Designing a nanobody against an anti-anti-sigma factor

The binder covers a strand and a neighboring helix on an anti-anti-sigma factor from Actinomycetes, mainly through its CDR3 loop. Every structure and every verdict on binding here comes from computation, not experiment.

Target sequence: METGPGTVRLHVTGDLDYETTEELVGAVRPRLTGRPAPDDLHLDFAALSTCDSTGLSGLLLIHRLAGARGTRLHLDNRPRFLERFLEITGTLEHLTAPPGEEPPGQAEDPERQPGAV

Starting nanobody: EVQLVESGGGLVQPGGSLRLSCAASGFTISTSPMAWFRQAPGKEREGVSGIDARNGNAYYADSVKGRFTISSDNAKNTVYLQMNSLRPEDTAVYYCARVRFIFEDMSGPIEYAYWGKGTLVTVSS

Predicted complex (target, then binder):
């Protein structure tokens, strides 16, 4: 949705990898760190062809930058390969959770039983 | 190989109209967003309009909203830019491009994957 002042939508096409991830992050960072921060950032992946671990690291960075400002990140139109990649790596829920909401087991130090050490 | 061939440029008076065409080969235009950008002598490249030919959604720079219309004909693998109410400030070489990254508000950086040789539009009284 391109009509609200707090909504930013970016189309990401082709390969998201070592050669392209810095370009994506560089395009997005000013929108997430400037004033005012958007309410929502939509990354549209309908035309994405590949994504590797470098690309995933870029998405995780974008998620962190958005979360620091309360910006909701949306990973729209994920191709099947991307959906599976995010599921296998265990990152899908983290990347698609609302700001300030953390998956169970990530936000706290596990309690140690006294005799376990 | 990917090719983008622009045509339809020319000399026109202020207030006139031109229709640019971009014939694509080597890929199908409905597989990724397409854009027009322009560059006047001594100026930075400027995004003009973009289209997602899968659904027909169109995006425009503020400087051309209401005057320019982007469209596509998927059967001909061709993107068009209808330019109305032309102004001297619209004088530039116009390029058709396949984009890598594009914001729908057309502000901020645009990464272009491939672009053509361009077609010159001159708006002069």
């Amino acid at each position: 949705m391109e009509t609200g002042p707090g909504t930013v939508r970016l189309h990401v096409t082709g390969d998201l990898d070592y050669e392209t991830t810095e370009e994506l992050v560089g395009a997005v960072r000013p929108r997430l760190t400037g004033r005012p921060a958007p309410d929502d950032l939509h990354l549209d992946f309908a035309a994405l062809s590949t994504c590797d671990s470098t690309g995933l690291s870029g998405l995780l960075l974008i998620h962190r930058l958005a979360g620091a400002r309360g910006t909701r990140l949306h990973l729209d139109n994920r191709p099947r390969f991307l959906e599976r990649f995010l599921e296998i790596t265990g990152t899908l829920e983290h990347l698609t959770a609302p700001p300030g909401e953390e998956p169970p087991g990530q936000a706290e130090d596990p309690e140690r039983q006294p005799g376990a050490v | 190989e990917v090719q983008l061939v622009e045509s339809g440029g020319g000399l026109v008076q202020p207030g006139g109209s031109l229709r640019l065409s971009c014939a694509a080969s080597g890929f199908t235009i409905s597989t990724s967003p397409m854009a027009w950008f322009r560059q006047a002598p001594g100026k930075e490249r400027e995004g003009v309009s973009g289209i997602d030919a899968r659904n027909g959604n169109a995006y425009y720079a503020d400087s051309v909203k209401g005057r320019f219309t982007i469209s596509s004909d998927n059967a001909k693998n061709t993107v068009y830019l209808q330019m109305n109410s032309l102004r001297p400030e619209d004088t530039a070489v116009y390029y058709c491009a396949r984009v890598r990254f594009i914001f729908e508000d057309m502000s901020g950086p645009i990464e272009y994957a491939y672009w053509g040789k361009g077609t010159l539009v001159t708006v002069s009284s």

Numbering is sequential along each chain, with no antibody scheme. Each round makes substitutions in the parent sequence, the best binder so far, and is judged against it.

What happens with F103->L, when this CDR3 phenylalanine rests on the target's V8, L10, A27, V28 and R31? The modelled interface deteriorates sharply, and the variant cannot be placed reliably. Leucine is probably too small to replace a ring spanning strand and helix.

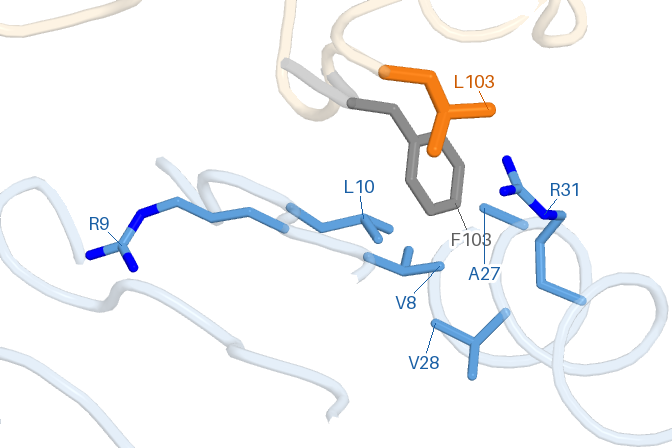
F103->L near target V8, L10, A27 and R31, with the old side chain gray, the new one orange and target residues blue. Only one of the repeated predictions is pictured each time, with dashes for its possible hydrogen bonds; only those that persist from model to model count as bonds in the text.

How do E104->I and E111->K fare together? In CDR3, E104 forms backbone and salt-bridge links to target R9 and hydrogen-bonds to target H11, while E111 lies against the like-charged target E23. The pair scores far below the parent sequence, with no dependable pose. Losing the salt bridge may outweigh any relief of repulsion, though neither substitution is tested alone.

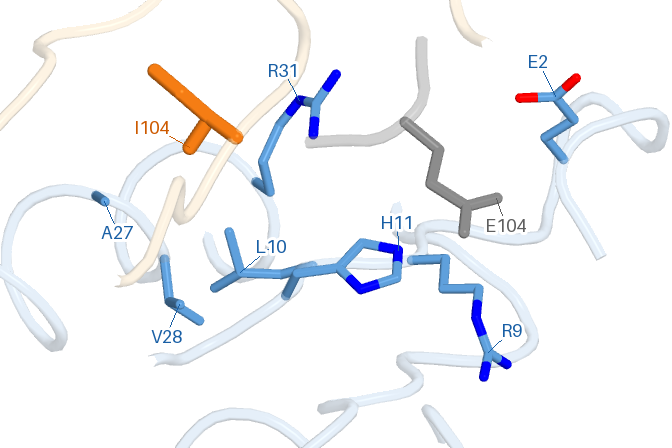
E104->I, overlaid on the earlier pose, near target R9 and H11.

What does F103->Y do, adding a hydroxyl to the ring between the target's strand and helix? It is predicted to impair binding. Tyrosine keeps most contacts and hydrogen-bonds to the backbone of target A27, but loses target V28. This largely nonpolar patch seems to prefer a plain ring.

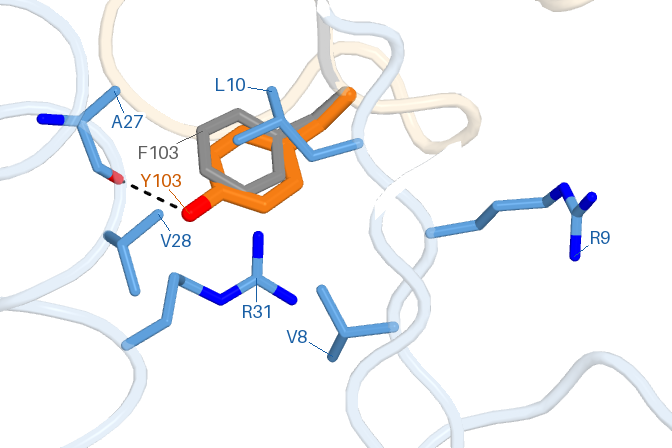
F103->Y among target V8, L10, A27, V28 and R31.

What follows from I102->S, F103->T and P109->R in CDR3? I102 pairs backbones with target H11 and leans on it, F103 spans strand and helix, and P109 rests on target A27. The set is computed to be highly unfavorable, and no trustworthy pose emerges. Making three nonpolar residues polar probably strips away too much packing.

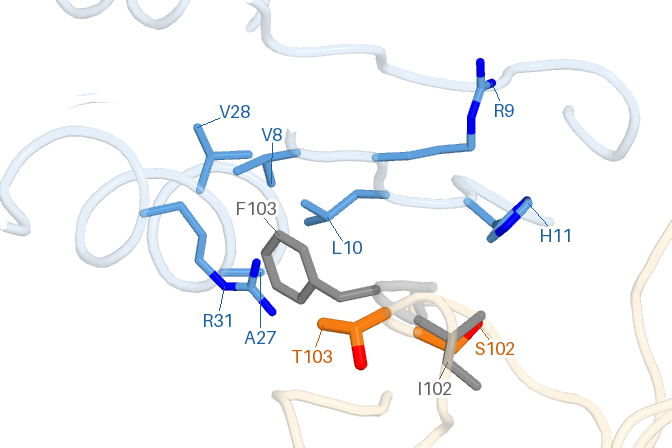
F103->T and I102->S near target V8, L10, H11 and A27.

Where do F101->I and E111->P lead? In CDR3, F101 contacts the target's L10, E23 and L24, and E111 crowds that same E23. The modelled interface improves, and both substitutions enter the parent sequence. I101 holds target E23 and L24, P111 only grazes E23, and binder Y112 gains packing and a backbone hydrogen bond there. Binder S32, P33 and V99 each lose a contact with the strand. Relief of charge repulsion is a plausible reason, although the two effects cannot be separated.

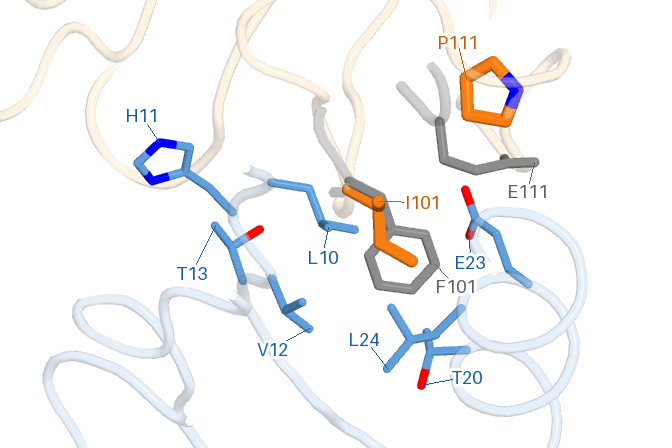
F101->I and E111->P near target L10, E23 and L24.

What comes of F103->I with P109->L? F103 now lies on the target's V8, L10 and A27, and P109 also meets A27. The pair is predicted to diminish binding greatly. The binder shifts, I103 touches target L10 and L24, and L109 finds no lasting partner. Hydrophobicity alone apparently cannot replace the shapes of these rings.

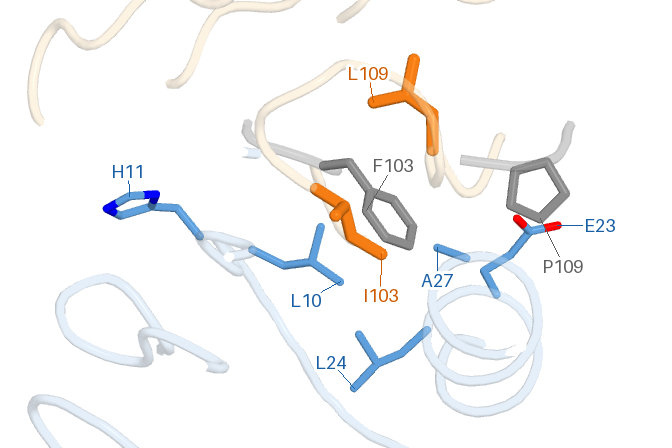
F103->I and P109->L near target L10, L24 and A27, with the old binder overlaid on the new pose.

How does D105->L turn out, given this CDR3 aspartate's salt bridge with target R31? It scores far below the parent sequence. Leucine meets target M1 instead, the pose moves, and binder Y59 and R100 lose hydrogen bonds to target H11 and T13. The short acidic side chain may help position the loop.

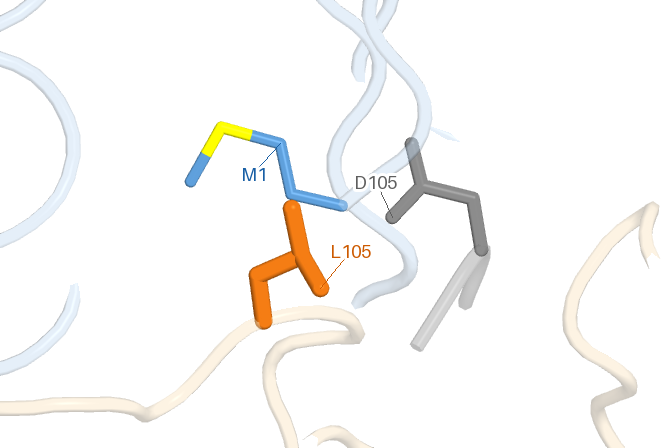
D105->L beside target M1, with the old binder overlaid on the new pose.

What is the effect of D52->Q, at a CDR2 position with no consistent target contact? It is predicted to boost binding and is carried forward. Glutamine just brushes target H11, while binder R100 loses one hydrogen bond to target T13. A longer, neutral side chain may suit this spot, but the contacts do not explain the gain.

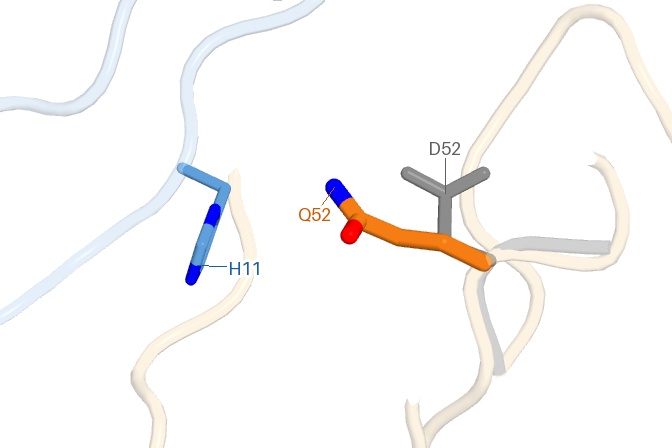
D52->Q beside target H11.

What about S107->T, P109->M and Y112->R in CDR3? S107 hydrogen-bonds to target R31, P109 sits on target A27, and Y112 packs against target E23 with a backbone hydrogen bond. The modelled interface deteriorates severely. In a shifted pose, T107 and R112 scarcely reach their former partners, M109 meets target G26, and binder D105 loses its salt bridge. Loosening several holds on the helix at once is the likely cause.

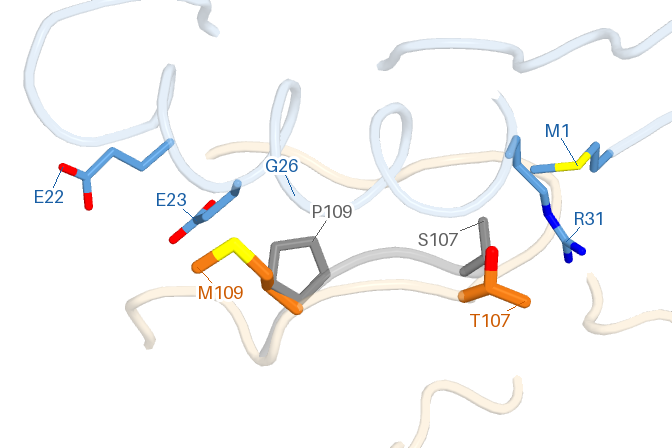
P109->M and S107->T near target E23, G26 and R31, with the old binder overlaid on the new pose.

How do Y59->F, P111->Y and Y112->L compare with the parent sequence? Y59, in CDR2, packs against and hydrogen-bonds to target H11; P111 skims target E23, and Y112 holds it. The combination is computed to be unfavorable. F59 keeps the packing but cannot make the hydrogen bond, and Y111 settles on target E23 while L112 lets go. These losses appear to outweigh new backbone hydrogen bonds from binder V99 and R100 to target T13.

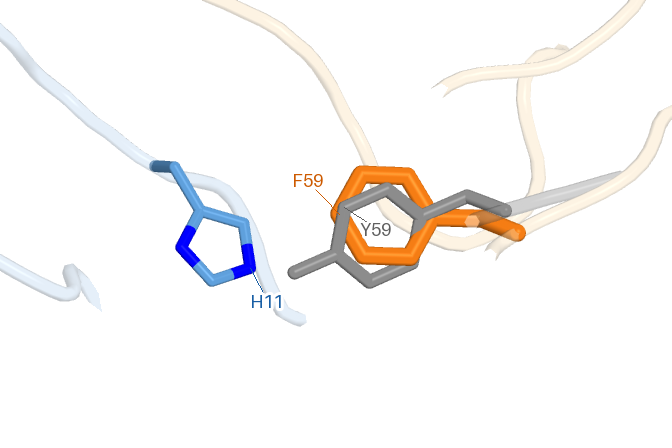
Y59->F beside target H11.

What results from Y59->R, R100->K and I101->L? Y59 holds target H11, and I101 contacts target E23 and L24. R100, in CDR3, pairs backbones with target T13, touches T20 and forms a salt bridge with E23. The trio is predicted to impair binding severely. The loop slides along the target: binder I102 pairs with T13 instead of H11, and K100 pairs with D15, forming salt bridges with D17 and E19. R59 hydrogen-bonds to target T13, and L101 spreads toward target V12 and D15. The new contacts seem a poor exchange for the original strand alignment.

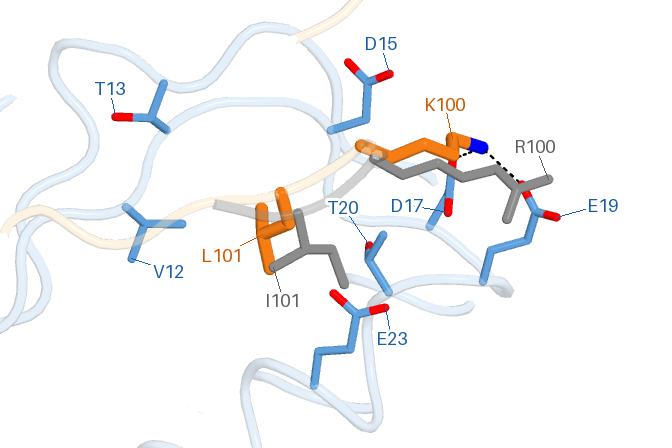
R100->K and I101->L near target T13, D15, D17 and E19, with the old binder overlaid on the new pose.

What do S32->Q and I102->T bring? S32, in CDR1, lightly touches target T13, and I102 meets target H11 with both backbone and side chain. This variant scores below the parent sequence. Q32 has no stable contact, T102 keeps only the backbone pairing, and binder Y59 loses its hydrogen bond to target H11. Weaker support around that histidine may be responsible.

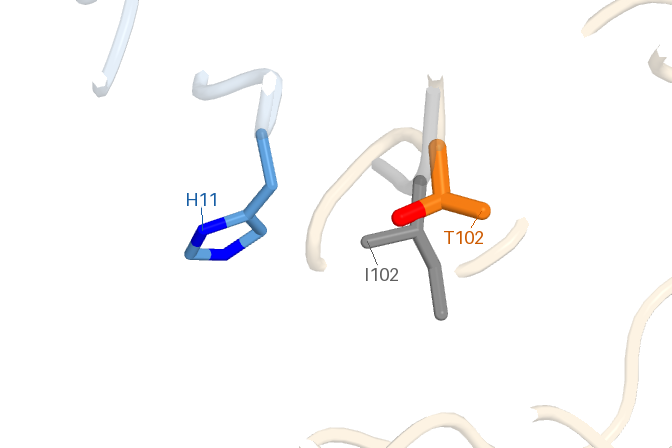
I102->T beside target H11.

How does the model respond to Y59->H, I101->W and S107->E? Y59 and S107 hydrogen-bond to target H11 and R31 respectively, and I101 lies on target E23 and L24. The set is computed to be strongly unfavorable. H59 hardly reaches target H11, and E107 bonds to target R31 through backbone, with no salt bridge. W101 contacts the target's L10, E23 and A27, hydrogen-bonding to E23, but leaves L24. Tryptophan's bulk or the weakened hold on H11 could be to blame.

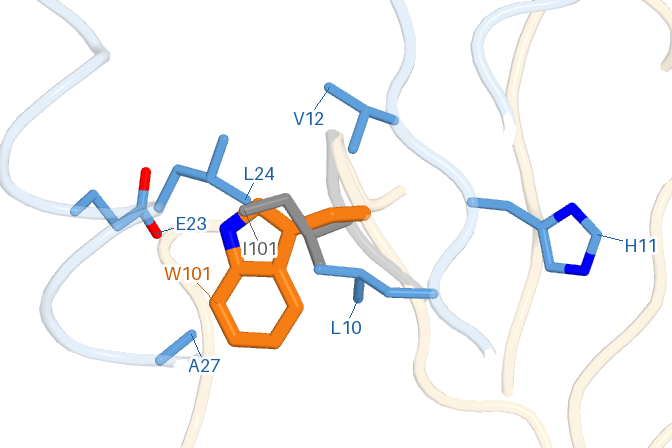
I101->W near target L10, E23, L24 and A27.

What happens with R54->S, D105->G and G108->M? R54, in CDR2, grazes target A47; in CDR3, D105 forms the salt bridge with target R31, which G108 only brushes. Together they are predicted to diminish binding. The binder adopts a different pose, with S54 making no regular contact, G105 just touching target R31 and M108 skimming target E23. Losing the aspartate and moving a flexible glycine may reshape the loop.

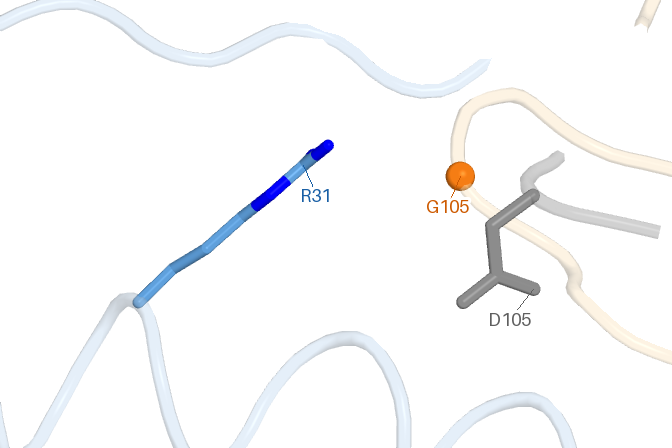
D105->G beside target R31, with the old binder overlaid on the new pose.

How do P33->E and D105->E perform? P33, in CDR1, rests on target T13, and D105 pairs with target R31. The modelled interface deteriorates drastically, leaving no credible pose. Position 105 keeps its charge, so its extra length or the new charge at 33 may be the problem.

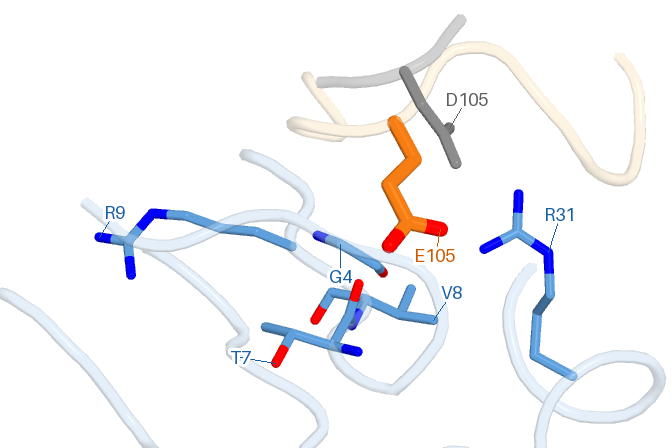
D105->E, overlaid on the earlier pose, near target R9 and R31.

What comes of T31->N, S32->N and P33->S in CDR1? The binder's T31 and S32 both skim target T13, and P33 packs against it. The set is predicted to improve binding and is kept. The asparagines remain marginal, but S33 both packs on and hydrogen-bonds to target T13, and binder Q52 adds another hydrogen bond there. Binder S107 gains a backbone hydrogen bond to target R31, while D105 loses its salt bridge and I102 and E104 stop packing on target H11. Better polar partners for the threonine probably help, though no substitution can be credited alone.

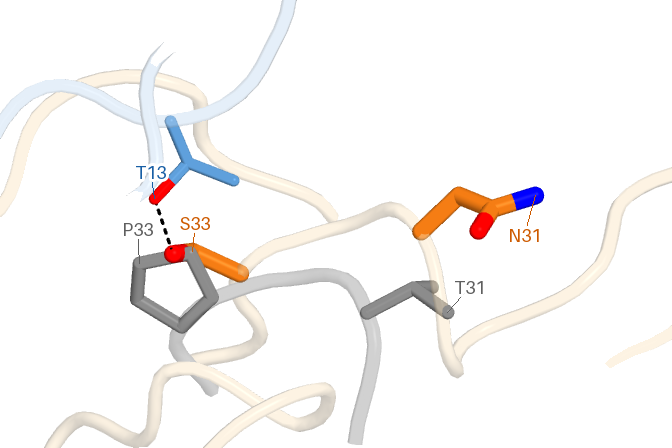
P33->S and T31->N beside target T13.

The best design overall carries T31->N, S32->N, P33->S, D52->Q, F101->I and E111->P. It scores far above the starting nanobody, with a confidently predicted interface.

Final nanobody: EVQLVESGGGLVQPGGSLRLSCAASGFTISNNSMAWFRQAPGKEREGVSGIQARNGNAYYADSVKGRFTISSDNAKNTVYLQMNSLRPEDTAVYYCARVRIIFEDMSGPIPYAYWGKGTLVTVSS

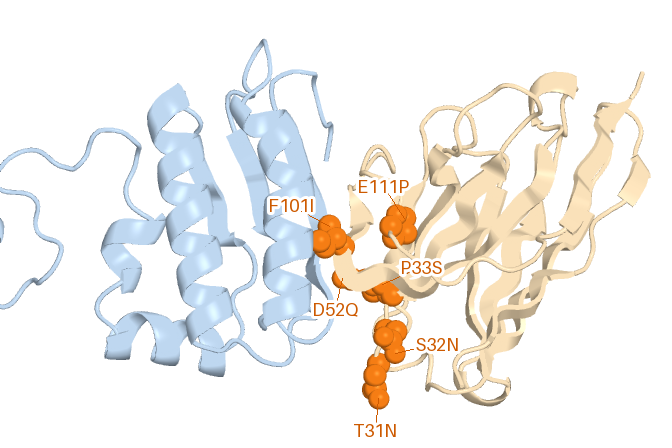
The final complex, with the target pale blue, the binder pale orange and side chains changed from the start as orange spheres.

The predictions favor a CDR3 whose positions 100, 102 and 104 pair backbones with the target's T13, H11 and R9, with glutamate at 104 meeting the arginine's charge. Binder position 103 needs phenylalanine between strand and helix, supported by isoleucine at 101 on target L10, E23 and L24 and proline at 109 on target A27. The favored polar partners are tyrosine at 59 for target H11, serine at 33 and glutamine at 52 for target T13, and serine at 107 for target R31, although most of these preferences rest on grouped substitutions.

The models argue against replacing binder F103, shifting the strand alignment and, more tentatively, placing an acid at 111 beside target E23. They also favor keeping binder D105: every variant replacing it scores lower, even though its salt bridge is absent from the final model.